Q: What is the target, and where does the binder sit?

A: It is a TrmH family RNA methyltransferase from Turicimonas muris, possibly just one domain. A nanobody addresses its loops around K80, Y84 and S106 to F108, plus nearby helices. All structures and outcomes here are computed, and none is confirmed by experiment.

Q: These are the sequences, each numbered sequentially rather than by an antibody scheme.

Target: MSQLHASSIKHYEFSQSVFNKVCPVEESAGILCLIRIPSEPEIPQDSDWVFLDDVQDPGNVGTIARSSLASDVSNLAVSKNSAYPWSPKVLRAGMGAHFRMRIFTSLFLEDIKEQTKNVCLVADARGGQSLFNSLWGENGQRTIWVFGNEGQGVSEDTLKLSDKRLIIPLNPAVESLNVAMAATVCLFEQKRRREA

Starting nanobody: QVQLQESGGGLVQAGGSLRLSCAASGSSTSIDIMGWYRQAPGKQRELVAHSTSSKSTKYADSVKGRFTISRDNAKNTVYLQMNSLKPEDTAVYYCNAFKRYYSSGSADYWGQGTQVTVSS

The two are predicted to dock like this:
Amino acid sequence: MSQLHASSIKHYEFSQSVFNKVCPVEESAGILCLIRIPSEPEIPQDSDWVFLDDVQDPGNVGTIARSSLASDVSNLAVSKNSAYPWSPKVLRAGMGAHFRMRIFTSLFLEDIKEQTKNVCLVADARGGQSLFNSLWGENGQRTIWVFGNEGQGVSEDTLKLSDKRLIIPLNPAVESLNVAMAATVCLFEQKRRREA
Amino acid sequence: QVQLQESGGGLVQAGGSLRLSCAASGSSTSIDIMGWYRQAPGKQRELVAHSTSSKSTKYADSVKGRFTISRDNAKNTVYLQMNSLKPEDTAVYYCNAFKRYYSSGSADYWGQGTQVTVSS
Repeated sequence: MSQLHASSIKHYEFSQSVFNKVCPVEESAGILCLIRIPSEPEIPQDSDWVFLDDVQDPGNVGTIARSSLASDVSNLAVSKNSAYPWSPKVLRAGMGAHFRMRIFTSLFLEDIKEQTKNVCLVADARGGQSLFNSLWGENGQRTIWVFGNEGQGVSEDTLKLSDKRLIIPLNPAVESLNVAMAATVCLFEQKRRREA
Repeated sequence: QVQLQESGGGLVQAGGSLRLSCAASGSSTSIDIMGWYRQAPGKQRELVAHSTSSKSTKYADSVKGRFTISRDNAKNTVYLQMNSLKPEDTAVYYCNAFKRYYSSGSADYWGQGTQVTVSS
């Protein structure tokens, strides 16, 4: 608050009825900020990534962003057809994680692989080696975790770029997990291994 | 609202070159992805190349090394330099512009297409 009062940042007061019309959420703290979307940062080296391939539900994108940050993965890239990370619905689901992350909406997975040399790990329910029982990310090797469309999974073009396909072993009665839950399991297995 | 104007198509001998351009108008904000698709008679429309506003690029396998996409963000214009053309590159080439909107929506915009014919 002291930085806000010390700056020339404009603020406005609205009646409750006007505030409710401009507010993107049904319940709010009574404050709304208009901010410029940050320009995309440079591609960092020596850090882990999440790439979302056609993850369309804003709730899933936001939840994955939150799980990524929580597991110390601070780079998030989304494909063309994924929900826009800076949209109000994704921001709400992310619970502020976006502002502590590097967010990329104008990169292809090829760019990330080429520039970082990270190992590309695709999590796809249709097949792969066990997440828990296979070797990946050895000796602190940096990763790109790829998660796909809620119904169709990861695209064929994206699968061609994978270094390893991983699957979460499930009770056979369950075909797949929600993509945000699958992402959380994968990201925290990485965190567990690195802290072991 | 976004309108696309393609130019640069035509007839060329195998081994030759063409340069396509596509200018976007009707947008006050930058366009997230611009690129080219093509459609040969009797075939589905396929990606040729994309370029993002950060100038990241993606190419179809069939054109890598021969085609180069580039972009002028100030003019909202995308170019496709096509070298070492082959008869199988014969198609109608469509400009595509993809724009994200803050309301979680998005839209694709398409040009009318420009014919590229490569004679053997």

Every mutation is in the nanobody, and each mutant faces the incumbent, the best design so far. What do S54P and D108N do?

A: They bring a large predicted loss, with no reliable pose. Originally, S54 hydrogen-bonds to the backbone of target S106, and D108 forms a salt bridge with target K80. Proline lacks the hydroxyl and asparagine the charge, so either could be responsible.

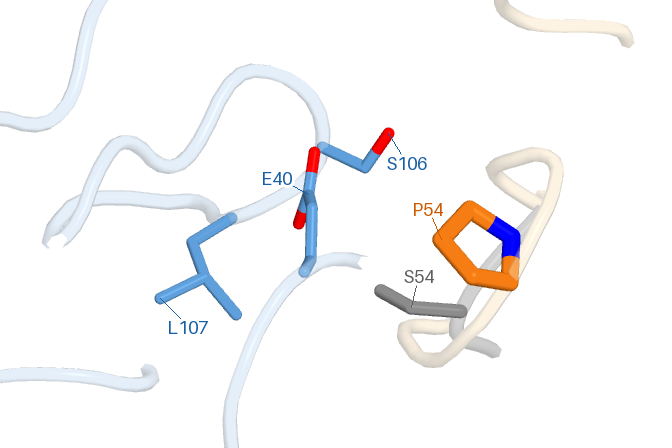
S54P near target E40, S106 and L107, with the old side chain gray, the new one orange and target residues blue. The close-ups each come from a single predicted structure, whose polar contacts are dashed; only those that persist from model to model count as bonds in the text.

Q: How about I33V with K58H?

A: The mutant ranks lower, and its placement is uncertain. In the incumbent, I33 touches target K80, while K58 lies against target F108 and pairs with D157. Both replacements are shorter and histidine is mostly neutral, which may weaken those contacts.

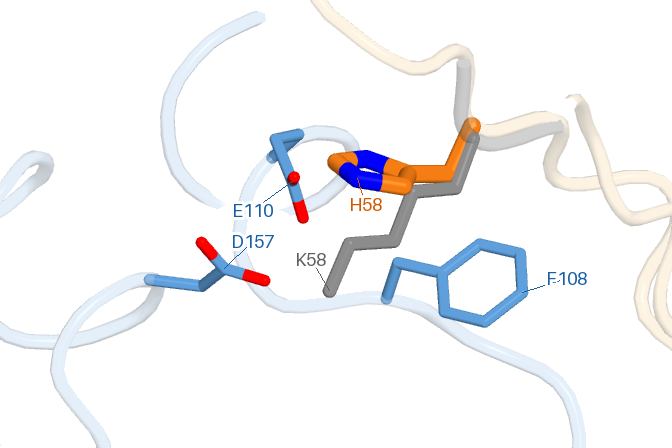
K58H laid onto the earlier pose, by target F108, E110 and D157.

Q: And S56L with T57N?

A: They are predicted to be very damaging, leaving no trustworthy pose. S56 contacts target F108 and hydrogen-bonds to D111, while T57 only grazes both. Leucine cannot supply that bond, though its effect is inseparable from asparagine's.

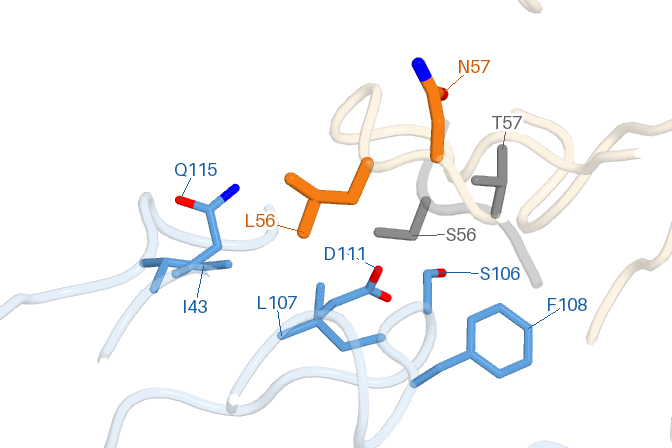
S56L and T57N near target S106, L107, F108 and D111.

Q: What comes of H50L and Y102F?

A: A predicted gain makes this the incumbent. L50 keeps histidine's contact with target F108, and a nonpolar side chain plausibly suits that ring. F102 meets target P88, whereas tyrosine met I37 and Y84. The T57 backbone gains a hydrogen bond to target D111, and S56 leaves F108. Neither mutation can be credited alone.

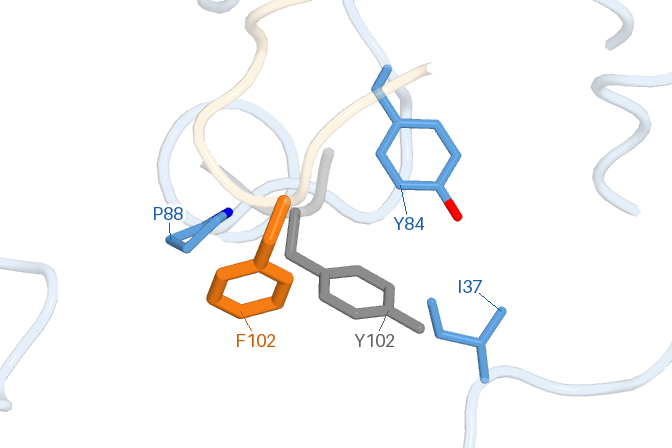
Y102F with target I37, Y84 and P88.

Q: What about Y101W and D108Y?

A: The pair ranks far lower, without a dependable pose. Y101 has no consistent target contact, while D108 pairs with target K80. Tyrosine removes that charge, but the added bulk at either position could also be the trouble.

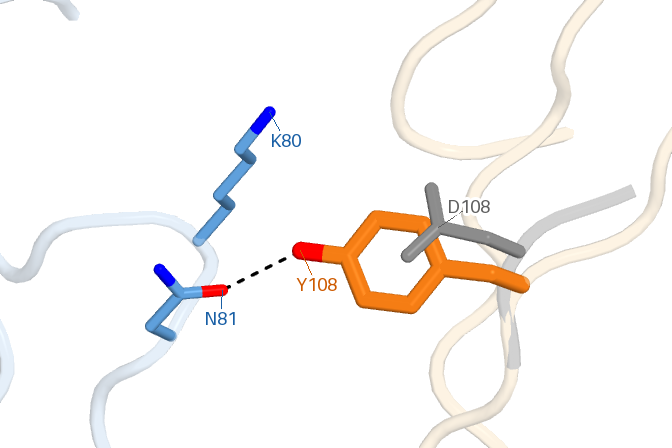
D108Y beside target K80 and N81.

Q: How do S54I and F102G fare?

A: This mutant is superior by the score and takes over. Position 54 trades its hydrogen bond to the target S106 backbone for contact with E40, S106 and L107, suggesting room for a branched hydrophobe. G102 gives up target P88 and just brushes Y84, while binder S103 reaches P88 instead. S53 loses its bond to target S106. Either mutation could drive the gain.

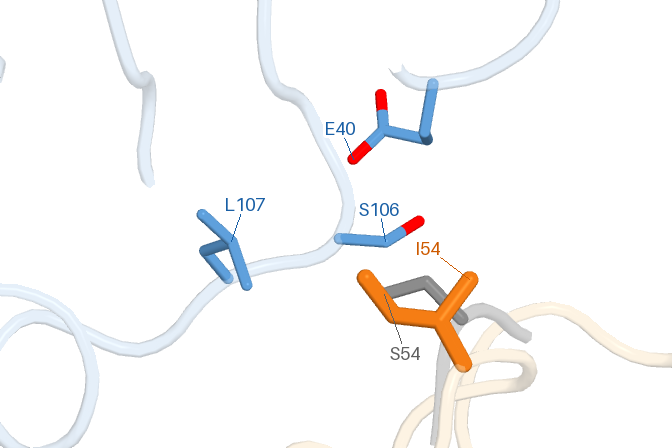
S54I against target E40, S106 and L107.

Q: What follows from R100Y with Y101F?

A: A predicted loss. Y100 keeps arginine's contact with target Y84 and adds T105, and F101 skims Y84. Binder N96 gains a hydrogen bond to target K80, but S56 and T57 lose bonds to the target's F108 backbone and D111, respectively. The CDR3 changes may unsettle CDR2.

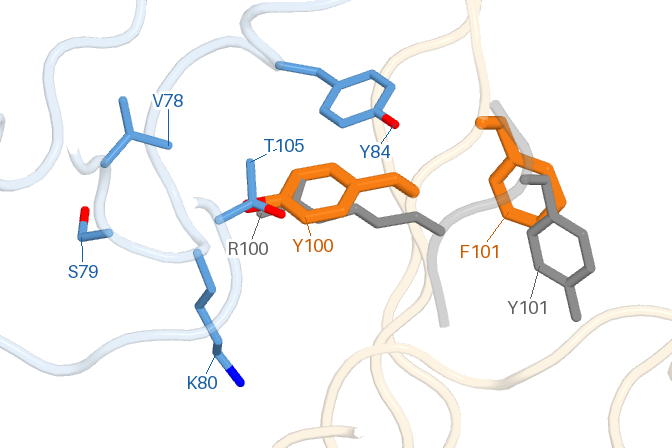
R100Y and Y101F near target K80, Y84 and T105.

Q: And R100Y with T57R?

A: It ranks lower. R57 retains the bond to target D111, which uses the binder's backbone rather than its side chain. Y100 again adds target T105 to Y84, while I54 slips off target L107.

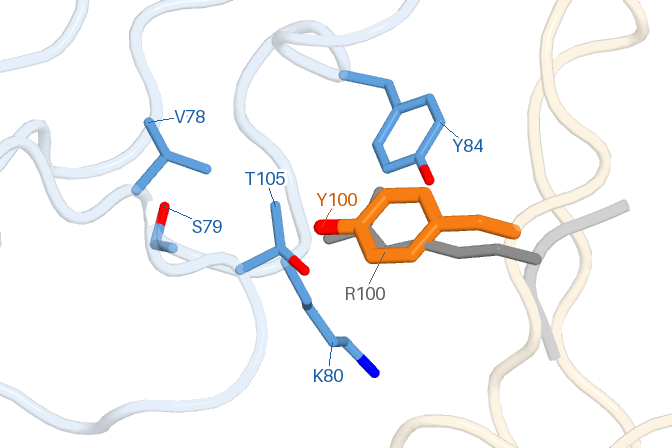
R100Y among target V78, S79, K80, Y84 and T105.

Q: What if R100Y accompanies D108E?

A: That is inferior by the score. E108 preserves the salt bridge to target K80, which also gains hydrogen bonds from binder Y37 and N96, and Y100 sits as before. However, I54 and S56 leave target L107, and S56 swaps its bond to the F108 backbone for simple contact with that residue.

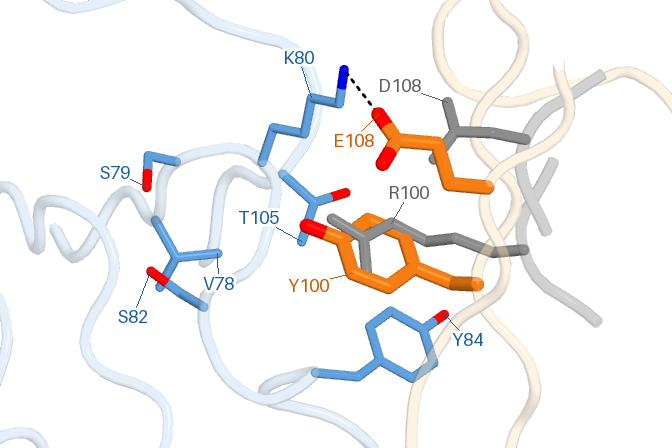
R100Y and D108E near target K80, Y84 and T105.

Q: And T52S with R100Y?

A: The combination is predicted to be damaging. S52 keeps threonine's bond to the target S106 backbone but loses F108, which binder I33 and S56 now touch. Y100 meets target Y84 and T105, and K58 loses its salt bridge to target D157. Tyrosine 100 is the shared suspect in these losses, though it never appears alone.

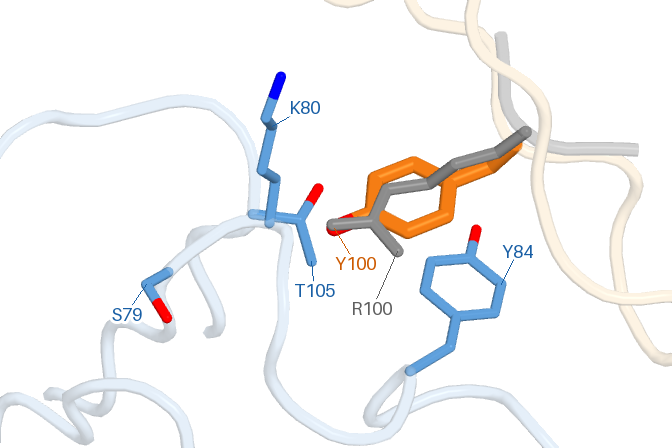
R100Y beside target S79, K80, Y84 and T105.

Q: What do S53T and D108T do?

A: They are predicted to be tolerated, with about the same rank, so the incumbent stays. Either residue at 53 only grazes target S106. T108 gives up the salt bridge to target K80, suggesting that it is dispensable here and may not explain the earlier losses at 108.

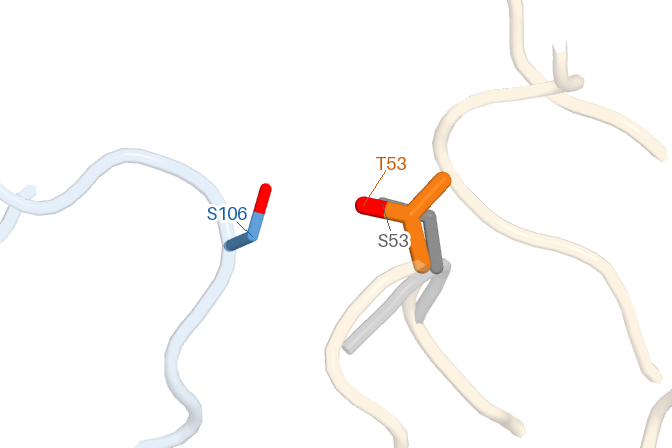
S53T next to target S106.

Q: How about T52L and I54H?

A: The predicted loss is large, and no convincing pose emerges. T52 hydrogen-bonds to the target S106 backbone, which leucine's side chain cannot do. Histidine puts a polar ring where I54 meets target E40, S106 and L107. Either might spoil the fit.

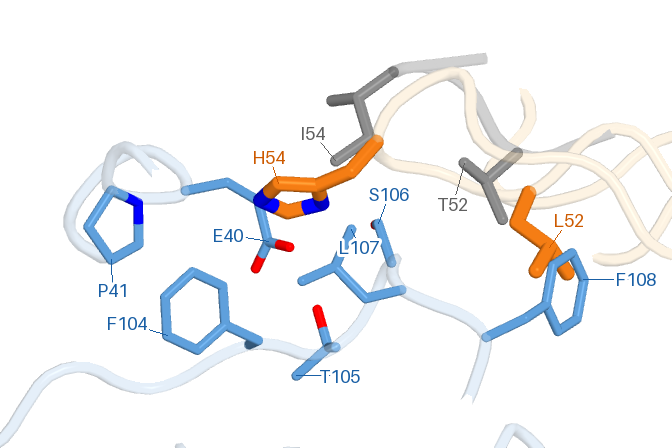
T52L and I54H laid onto the earlier pose, near target E40, S106, L107 and F108.

Q: What happens with R100N and S103Y?

A: The mutant ranks lower. N100 still touches target Y84 and Y103 still touches P88, so the contacts do not explain it.

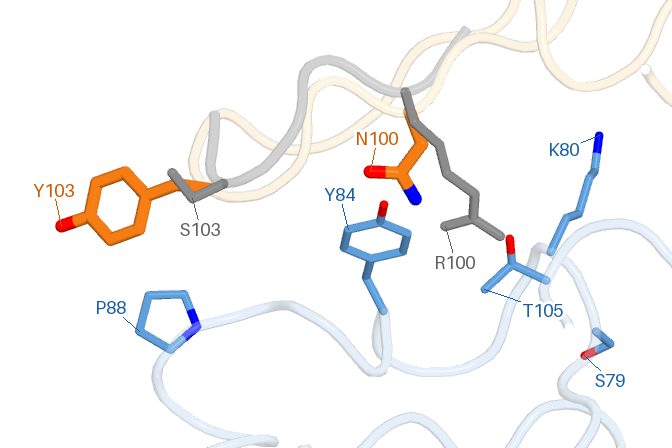
R100N and S103Y near target Y84 and P88.

Q: And S56E with R100W?

A: These are inferior by the score. W100 extends beyond target Y84 to V78, S79 and T105 and bonds to the S82 backbone. But E56 loses serine's hydrogen bonds to target F108 and D111 and brings a negative charge close to D111, a likely repulsion. The T57 bond to D111 also disappears, as do the I54 and S103 contacts with target L107 and P88.

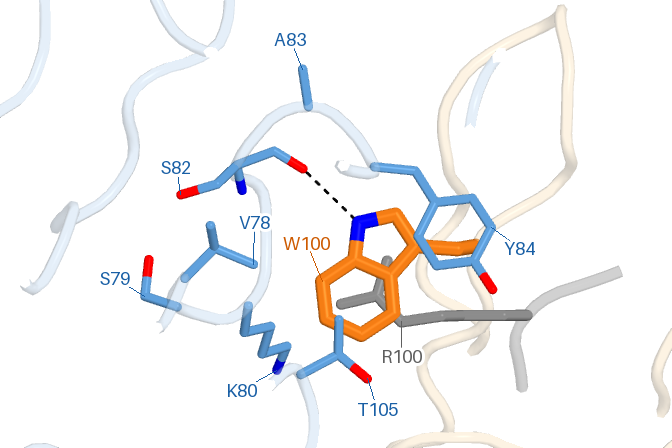
R100W among target V78, S79, S82, Y84 and T105.

Q: What about L50F and F98S?

A: They rank far lower. F50 still meets target F108, and S98 replaces phenylalanine's packing against target K80 with a hydrogen bond. Despite some new CDR1 contacts, the links to target P88 and D157 vanish, along with T57's bond to D111. Crowding at 50 or lost nonpolar surface at 98 could be responsible.

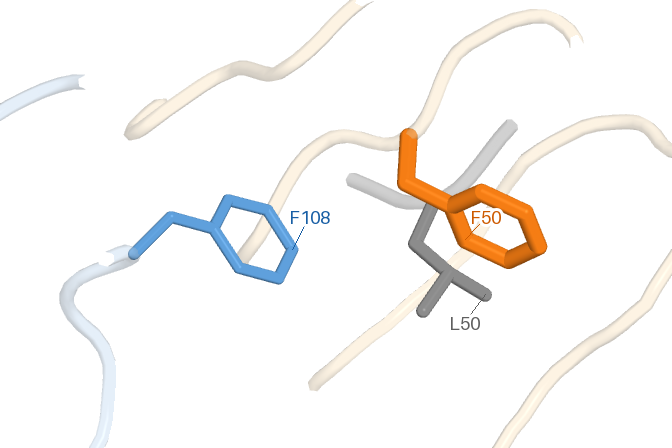
L50F beside target F108.

Q: How do D32E and T52S fare?

A: They are predicted to be advantageous, giving a new incumbent. E32 just reaches target S106, where aspartate had no lasting contact. S52 keeps the bond to that residue's backbone and releases target F108, which binder I33 picks up. This suggests the hydroxyl matters more than threonine's methyl, although the gain belongs to the pair.

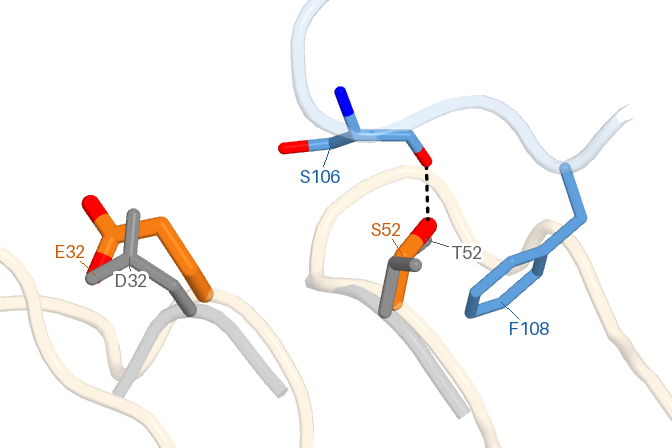
T52S and D32E with target S106 and F108.

Q: Which design is best overall?

A: That last mutant, carrying D32E, H50L, T52S, S54I and Y102G. It ranks far higher than the start, with a confident predicted interface.

Final nanobody: QVQLQESGGGLVQAGGSLRLSCAASGSSTSIEIMGWYRQAPGKQRELVALSSSIKSTKYADSVKGRFTISRDNAKNTVYLQMNSLKPEDTAVYYCNAFKRYGSSGSADYWGQGTQVTVSS

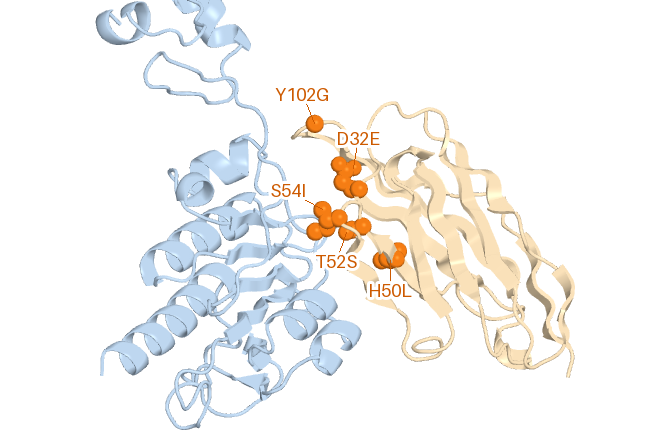
The final complex, with the target pale blue, the binder pale orange and changed side chains as orange spheres.

Q: What does this target want from a binder?

A: The predictions favor nonpolar side chains along the target's S106 to F108 loop: binder I33 and L50 against F108, and I54 against S106, L107 and nearby E40. Small hydroxyl residues suit 52 and 56, bonding to that loop's backbone and, from 56, to target D111, which the T57 backbone also engages. Binder K58 lies against target F108 and E110, and framework D61 pairs with target K160.

In CDR3, they favor F98 against target K80 and R100 against Y84, while 102 needs no ring and the acid at 108 appears optional. They argue against proline or histidine at 54, bulk at 52 or 56, an acid near target D111, and replacing R100, even when contacts increase. Because mutations come in pairs, each single-position preference remains an inference.